The target is the DUF2158 domain-containing protein from Adhaeribacter rhizoryzae.

Target sequence: MLPCYYLPSSTALNFLLTNFYFKNMPKNFKTGDSVILKSGNKMMTVDYLTKTGLYNCRWYEGMALKEATFNPEDLLLKNRKHG

Starting nanobody, numbered sequentially rather than by an antibody scheme: QVQLVESGGGLVQAGGSLRLSCAASGRTVSDYDMGWFRQAPGKERESVAAIERYSGNTHYADSVKGRFTISRDNSKNTVYLQMNSLKPEDTAVYYCAAIRSGRDMDVANAPYWGQGTQVTVSS

Predicted starting complex, target first:
Amino acid sequence: MLPCYYLPSSTALNFLLTNFYFKNMPKNFKTGDSVILKSGNKMMTVDYLTKTGLYNCRWYEGMALKEATFNPEDLLLKNRKHG
Amino acid sequence: QVQLVESGGGLVQAGGSLRLSCAASGRTVSDYDMGWFRQAPGKERESVAAIERYSGNTHYADSVKGRFTISRDNSKNTVYLQMNSLKPEDTAVYYCAAIRSGRDMDVANAPYWGQGTQVTVSS
């Protein structure tokens, strides 16, 4: 049942309305960072940056390992651990 | 390629304890989320415990919470499963697994498996 993928997409309207002055402010997440969606409370771990600029993130629901890709603009850093 | 070898299984009375070991070679255990799985005769393999590679956070099946503890010793390149208060329903072959990133999959699709160690709990 669990949603396996979340692929946020920019809409053409968002692209047209923003002038993207802030699009170049990097969201510099690193592998191992604990992150959360701005729209939710699920704690996830950043795994890697995809070639399309989305971050692959992982989390557990019970014993089920879930993963999906997310737009960095939808994520908040919650914790950064070494190593 | 990582190679995983489990040990520590055996016959034990209900209420007893065992510690399973999973020795890794070829790669370090800290490169993976590591898990323990089990398969009883006639049943599907199920996940038991996992430890996350970056955070060290642990996860347990409800049936073993409070009784089983997964741990990792990077200096020995080994993952452990401490099993306490064993019950006959814990009887199974226990497998160690190194879990790769990539897909939203249940733990049955972890990429690297050991050969398994038998645990038998008698009443």

All structures and binding outcomes here are computed predictions, untested by experiment.

## Candidate 1

Q: What happens when the binder takes His59 to Trp and Arg103 to Asn?

A: Predicted binding is greatly reduced, so the starting design remains the baseline. His59, in CDR2, rests against target Tyr60 and Met63, while Arg103, in CDR3, has no stable partner. The variant cannot be placed reliably on the target. Tryptophan may be too bulky here, though the two substitutions are not separated.

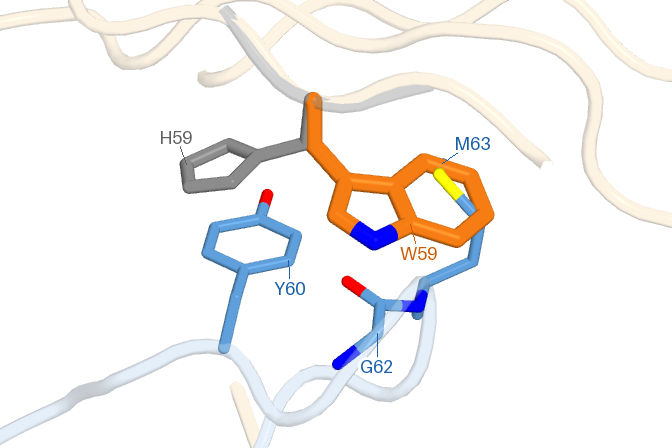
His59 to Trp is overlaid on the baseline pose beside target Tyr60, Gly62 and Met63, with the old side chain gray, the new one orange and target residues blue. Throughout, dashed lines are the polar contacts of just the one model drawn; the description keeps to bonds found in a majority of the models.

## Candidate 2

Q: How does the binder fare with Tyr54 to Phe and Arg103 to Tyr?

A: Predicted binding is essentially unchanged, and the baseline stays. In CDR2, Phe54 keeps tyrosine's contacts with target Thr31 and Gly32 but loses Thr45. Binder Tyr103 reaches target Tyr48. That gain may offset the losses, which include binder Asp33's salt bridge to target Arg58 and binder His59's contact with target Met63.

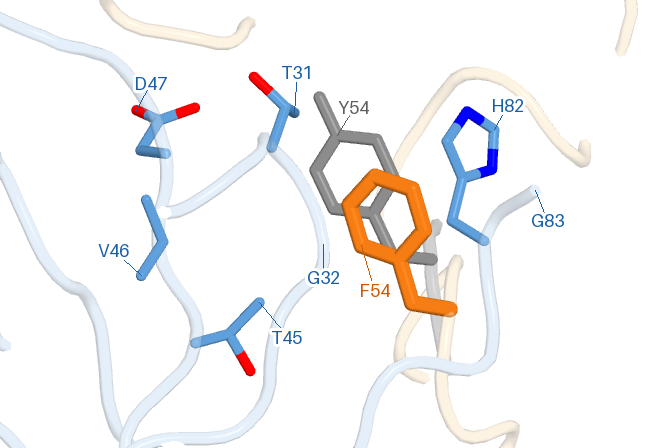
Tyr54 to Phe is shown near target Thr31, Gly32 and Thr45.

## Candidate 3

Q: What follows from His59 to Ile and Ser101 to Ile in the binder?

A: The candidate ranks far worse and is dropped. No convincing bound arrangement emerges. Isoleucine replaces the flat ring lying against target Tyr60 and Met63, and also the CDR3 hydroxyl available to hydrogen bond with target Asp47. Either loss could matter.

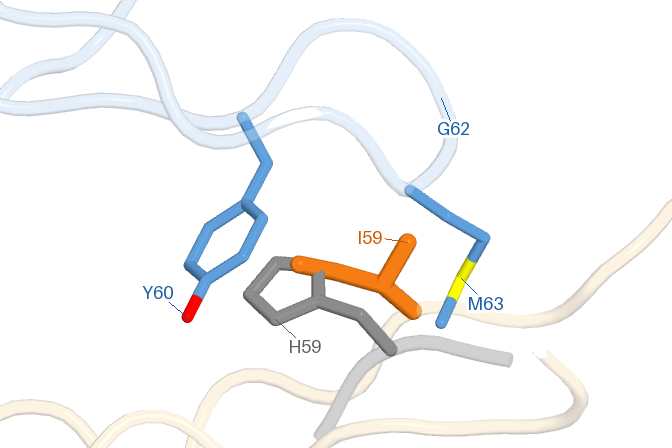
His59 to Ile appears beside target Tyr60, Gly62 and Met63.

## Candidate 4

Q: What is the effect of binder Ser55 to Thr with Met105 to Arg?

A: The pair is favored by the calculation and enters the baseline. Ser55, in CDR2, only grazes target Lys81, whereas Thr55 makes a backbone hydrogen bond with it, perhaps because branching steadies the loop. In CDR3, Met105 brushes target Leu65 and Arg105 finds no lasting partner. Neither substitution can be credited alone.

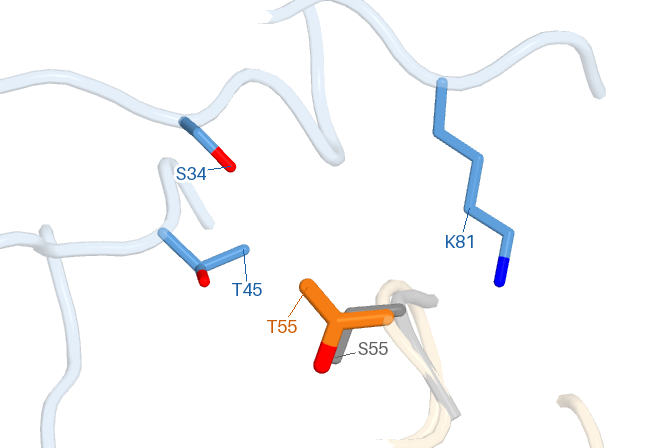
Ser55 to Thr is drawn with target Ser34, Thr45 and Lys81.

## Candidate 5

Q: Where does a binder with Asp31 to Arg and Tyr54 to Ile rank?

A: It ranks better and becomes the baseline. Tyr54 in the previous baseline touches target Thr31, Gly32, Thr45 and Asp47, hydrogen bonding to the last. Ile54 gives up that bond and Gly32 but reaches target Arg58, suggesting that a compact, branched group fits these strands.

Binder Arg53 regains the starting design's salt bridge to target Asp47, while binder Thr55 loses its bond to target Lys81. CDR1 position 31 has no stable contact before or after, leaving its contribution unclear.

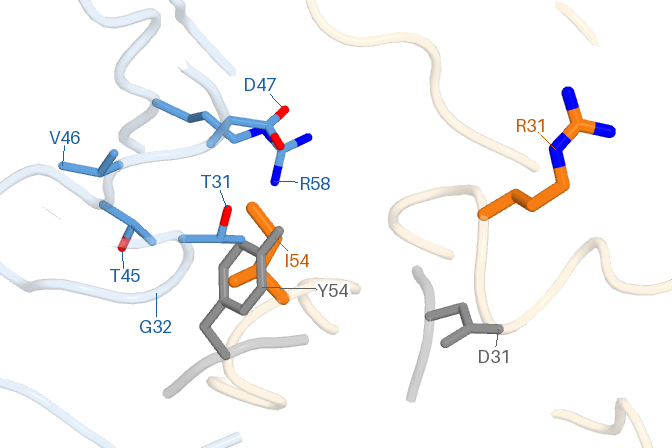
Tyr54 to Ile and Asp31 to Arg are shown with target Thr31, Thr45, Asp47 and Arg58.

## Candidate 6

Q: What do Asp33 to Val and Ala50 to Gly do to the binder?

A: They are predicted to be severely damaging and are not kept. Asp33, in CDR1, forms a salt bridge with target Arg58 and a hydrogen bond with target Tyr60, which CDR2's Ala50 also touches. Valine can make neither polar interaction and glycine lacks the methyl group, which may explain why no dependable complex is modelled.

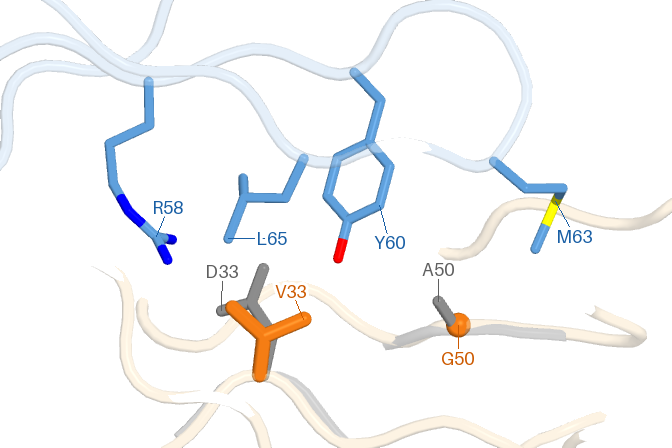
Asp33 to Val and Ala50 to Gly are overlaid on the baseline pose near target Arg58 and Tyr60.

## Candidate 7

Q: How do binder Ile54 to Ser and Val107 to Ile compare with the baseline?

A: This is expected to be a much weaker binder, and it is set aside. Ile54 covers target Thr31, Thr45, Asp47 and Arg58, but small, polar serine only skims Thr31. CDR3 position 107 has no consistent contact either way, so lost packing is the likelier cause.

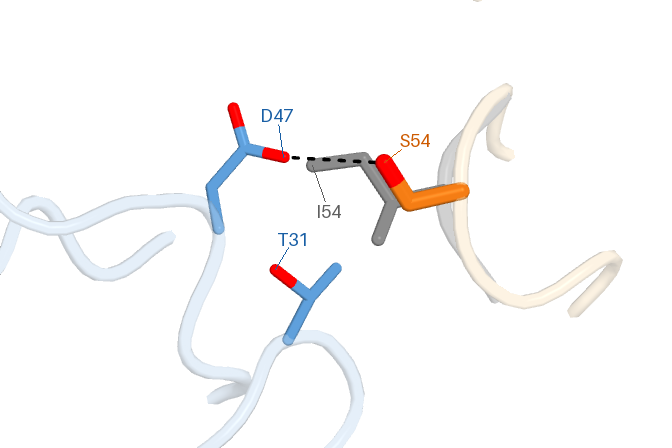
Ile54 to Ser is shown near target Thr31 and Asp47, with the old binder laid onto the new pose.

## Candidate 8

Q: What comes of Glu52 to Asp and Ala108 to Lys in the binder?

A: Predicted binding is improved, and both substitutions join the baseline. In CDR2, Asp52 keeps glutamate's contact with target Tyr60 and adds a salt bridge to target Arg58. The shorter chain seems to position the same charge better. Binder Ser101 gains a hydrogen bond to that arginine, and binder Thr55 recovers its backbone bond to target Lys81. CDR3 position 108 has no steady partner in either form, though it may still contribute.

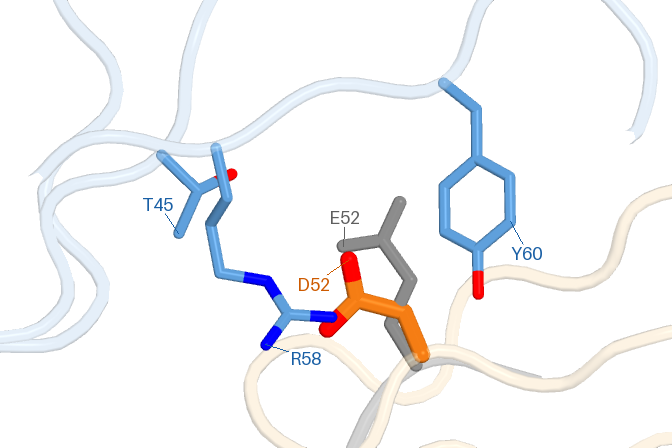
Glu52 to Asp appears with target Thr45, Arg58 and Tyr60.

## Candidate 9

Q: What if the binder's CDR3 takes Gly102 to Arg and Arg103 to Thr?

A: The calculation disfavors the pair, so the baseline holds. Gly102's backbone hydrogen bond to target Glu67 gives way to Arg102's glancing touch on target Asp47. Arg103 lies against target Tyr48 in the baseline, and Thr103 loses that contact.

Binder Arg100 gains a salt bridge to target Glu67, but binder Asp33 and Ala50 lose their links to target Tyr60, as does binder Ser101 to target Arg58. Glycine may allow a loop shape that supports this wider network.

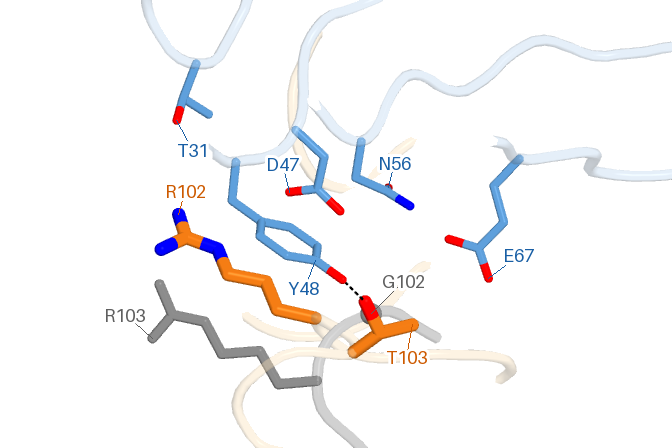
Gly102 to Arg and Arg103 to Thr are shown near target Asp47, Tyr48 and Glu67, with the old binder laid onto the new pose.

## Candidate 10

Q: How does the binder respond to Asp52 to Glu and Ile54 to Leu?

A: It ranks worse, and neither substitution is retained. Glu52 still touches target Tyr60 but loses the salt bridge to target Arg58. Leu54 keeps target Thr31, Thr45 and Asp47 but also loses the arginine, as does binder Ser101. Charge and hydrophobicity are conserved, so side-chain length and branching appear to matter.

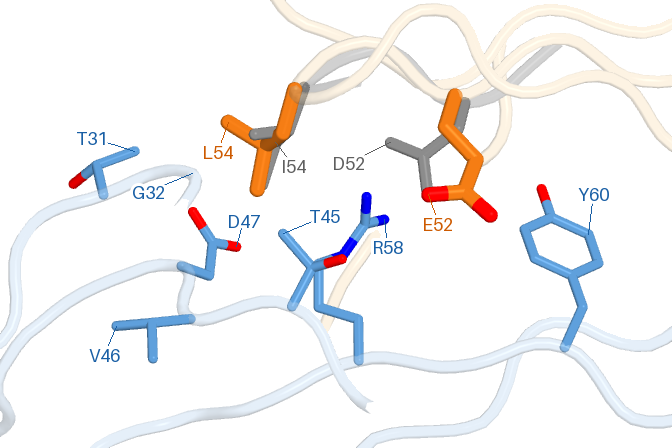
Ile54 to Leu and Asp52 to Glu are drawn with target Thr45, Asp47, Arg58 and Tyr60.

## Candidate 11

Q: What results when binder Asp52 to Glu comes with Thr55 to Ser?

A: Predicted binding is sharply reduced, leaving the baseline in place. Glu52 again keeps target Tyr60 without bridging to target Arg58, which binder Ile54 also stops touching. Ser55 loses threonine's packing on target Thr45 and its backbone bond to target Lys81, hinting that the methyl group helps seat the loop.

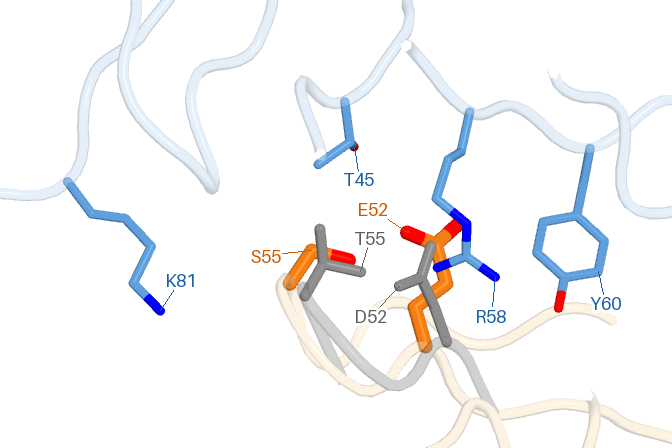
Asp52 to Glu and Thr55 to Ser appear with target Thr45, Arg58, Tyr60 and Lys81.

## Candidate 12

Q: What is predicted for binder Ile54 to Arg with His59 to Leu?

A: The pair is strongly disfavored by the calculation and is discarded. A long, charged chain at position 54 might be repelled by target Arg58, which isoleucine touches. Leucine also removes the ring beside target Tyr60 and Met63. With no trustworthy pose, both explanations remain tentative.

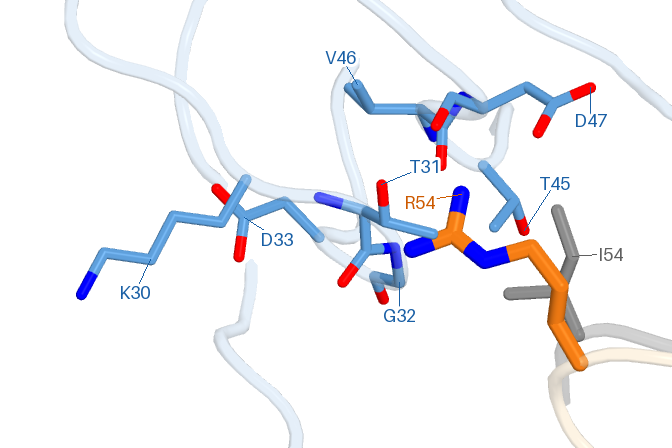
Ile54 to Arg is overlaid on the baseline pose near target Thr31, Thr45 and Asp47.

## Candidate 13

Q: How do Arg53 to Gln and Ser101 to Ala affect the binder?

A: A weaker binder is expected, so the baseline stands. In CDR2, neutral Gln53 forfeits the salt bridge to target Asp47 and only brushes target Arg58. Ala101 lacks the hydroxyl for bonding to that arginine, and binder Gly102 loses its bond to target Glu67. Removing a positive charge near target Arg58 apparently does not compensate.

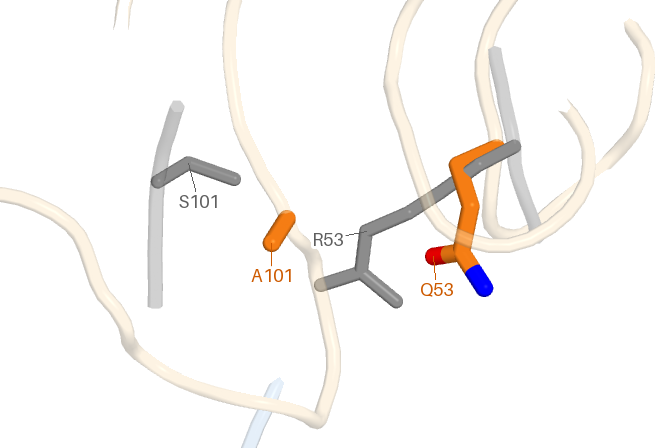
Ser101 to Ala and Arg53 to Gln are shown with the old binder laid onto the new pose and no target residue close enough to draw.

## Candidate 14

Q: Where do Asp52 to Ser and Thr55 to Tyr leave the binder?

A: It ranks far worse and is not carried forward. Ser52 hydrogen bonds to target Arg58, but the salt bridge and the packing on target Tyr60 are gone. Tyr55 leaves target Thr45 for Gly32 and Lys81, hydrogen bonding to that lysine's backbone. These new contacts seem a poor exchange for the charge pair and the original packing.

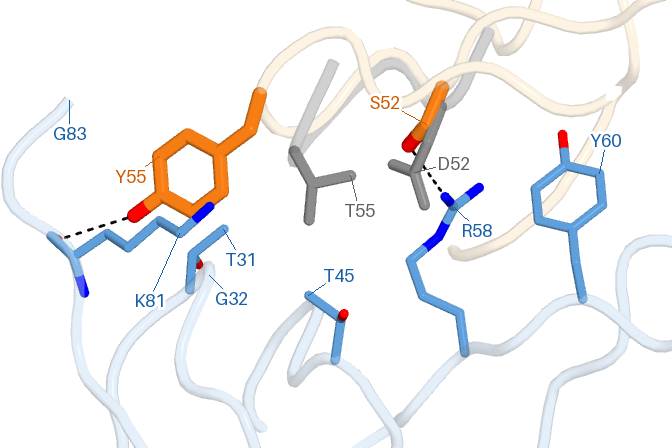
Thr55 to Tyr and Asp52 to Ser are drawn with target Gly32, Thr45, Arg58, Tyr60 and Lys81.

## Candidate 15

Q: What happens with binder Ile54 to Ser plus His59 to Leu?

A: The combination is predicted to be highly damaging, and the baseline is retained. The model finds no reliable docking. The substitutions plausibly weaken two patches at once, one around target Thr45 and the other at target Tyr60 and Met63.

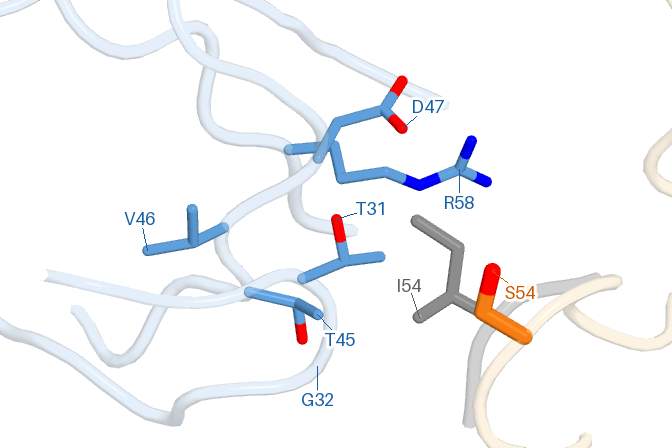
Ile54 to Ser is overlaid on the baseline pose beside target Thr31, Thr45, Asp47 and Arg58.

## Candidate 16

Q: How does a binder with Thr55 to Glu and His59 to Ile fare?

A: Predicted binding is greatly reduced, and neither substitution is kept. Glutamate could in principle pair with target Lys81, threonine's bonding partner, but no credible complex emerges to support this. Losing histidine's fit against target Tyr60 and Met63 is a likely cause, since the pose also becomes uncertain with tryptophan or leucine there.

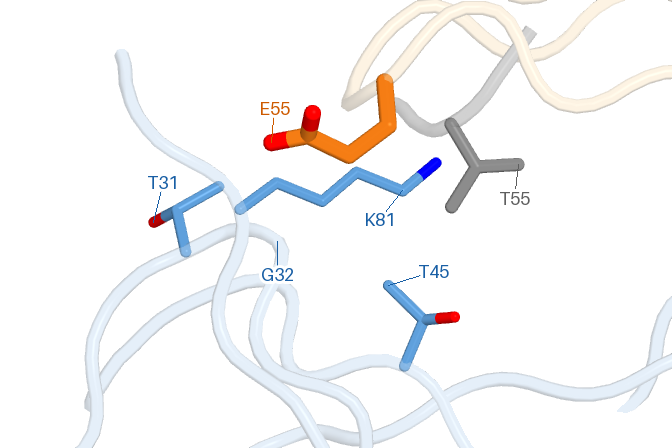
Thr55 to Glu appears near target Thr31, Gly32, Thr45 and Lys81.

## Candidate 17

Q: What is the outcome of binder Asp33 to Gly with Ala50 to His?

A: The candidate is expected to be a far weaker binder and is dropped. Gly33 loses aspartate's bonds to target Arg58 and Tyr60, and the larger His50 meets target Met63 instead of Tyr60. Binder Asp52 picks up a hydrogen bond to that tyrosine, while binder Ile54 loses target Thr31. The new bond apparently cannot replace what is lost.

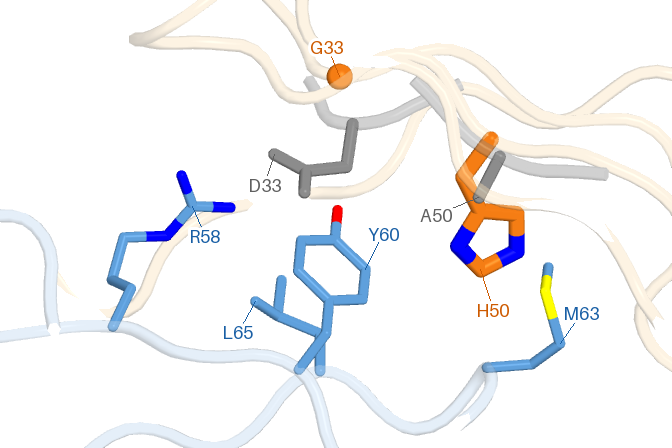
Ala50 to His and Asp33 to Gly are shown with target Arg58, Tyr60, Met63 and Leu65.

## What the predictions favor

Candidate 8 is the best design overall, carrying Asp31 to Arg, Glu52 to Asp, Tyr54 to Ile, Ser55 to Thr, Met105 to Arg and Ala108 to Lys. It ranks far better than the start, and its interface is predicted with moderate confidence.

Final sequence: QVQLVESGGGLVQAGGSLRLSCAASGRTVSRYDMGWFRQAPGKERESVAAIDRITGNTHYADSVKGRFTISRDNSKNTVYLQMNSLKPEDTAVYYCAAIRSGRDRDVKNAPYWGQGTQVTVSS

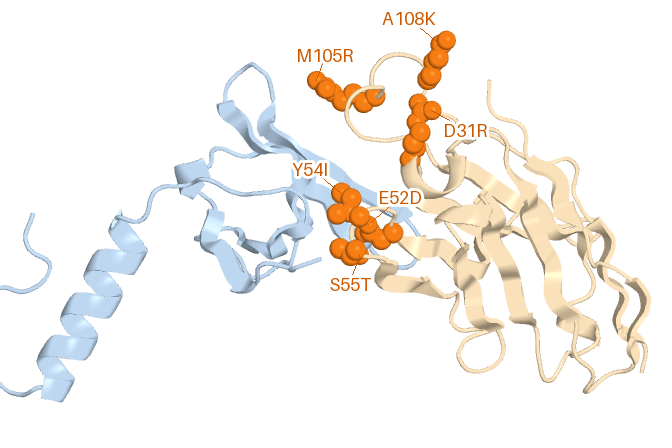
The final complex shows the target in pale blue, the binder in pale orange and side chains that differ from the start as orange spheres.

Because substitutions come in pairs, preferences at single positions are inferred. The predictions favor surrounding target Arg58 and Tyr60 with short acidic side chains at binder positions 33 and 52, supported by a small Ala50 and the hydroxyl of Ser101. They also favor branching close to the backbone, with binder Ile54 spanning target Thr31, Thr45, Asp47 and Arg58, and binder Thr55 beside target Thr45 and Lys81.

Around this core, the favored design keeps His59 against target Tyr60 and Met63, framework Ser47 against that methionine, Arg53 paired with target Asp47, Gly102 bonded to target Glu67, and Arg103 on target Tyr48. The added positive charges at binder positions 31, 105 and 108 have no stable contacts to explain any benefit.

The predictions argue against replacing the binder's His59, removing the acid at 33 or 52, lengthening Asp52, placing a small polar or positively charged residue at 54, or giving position 102 a bulky side chain.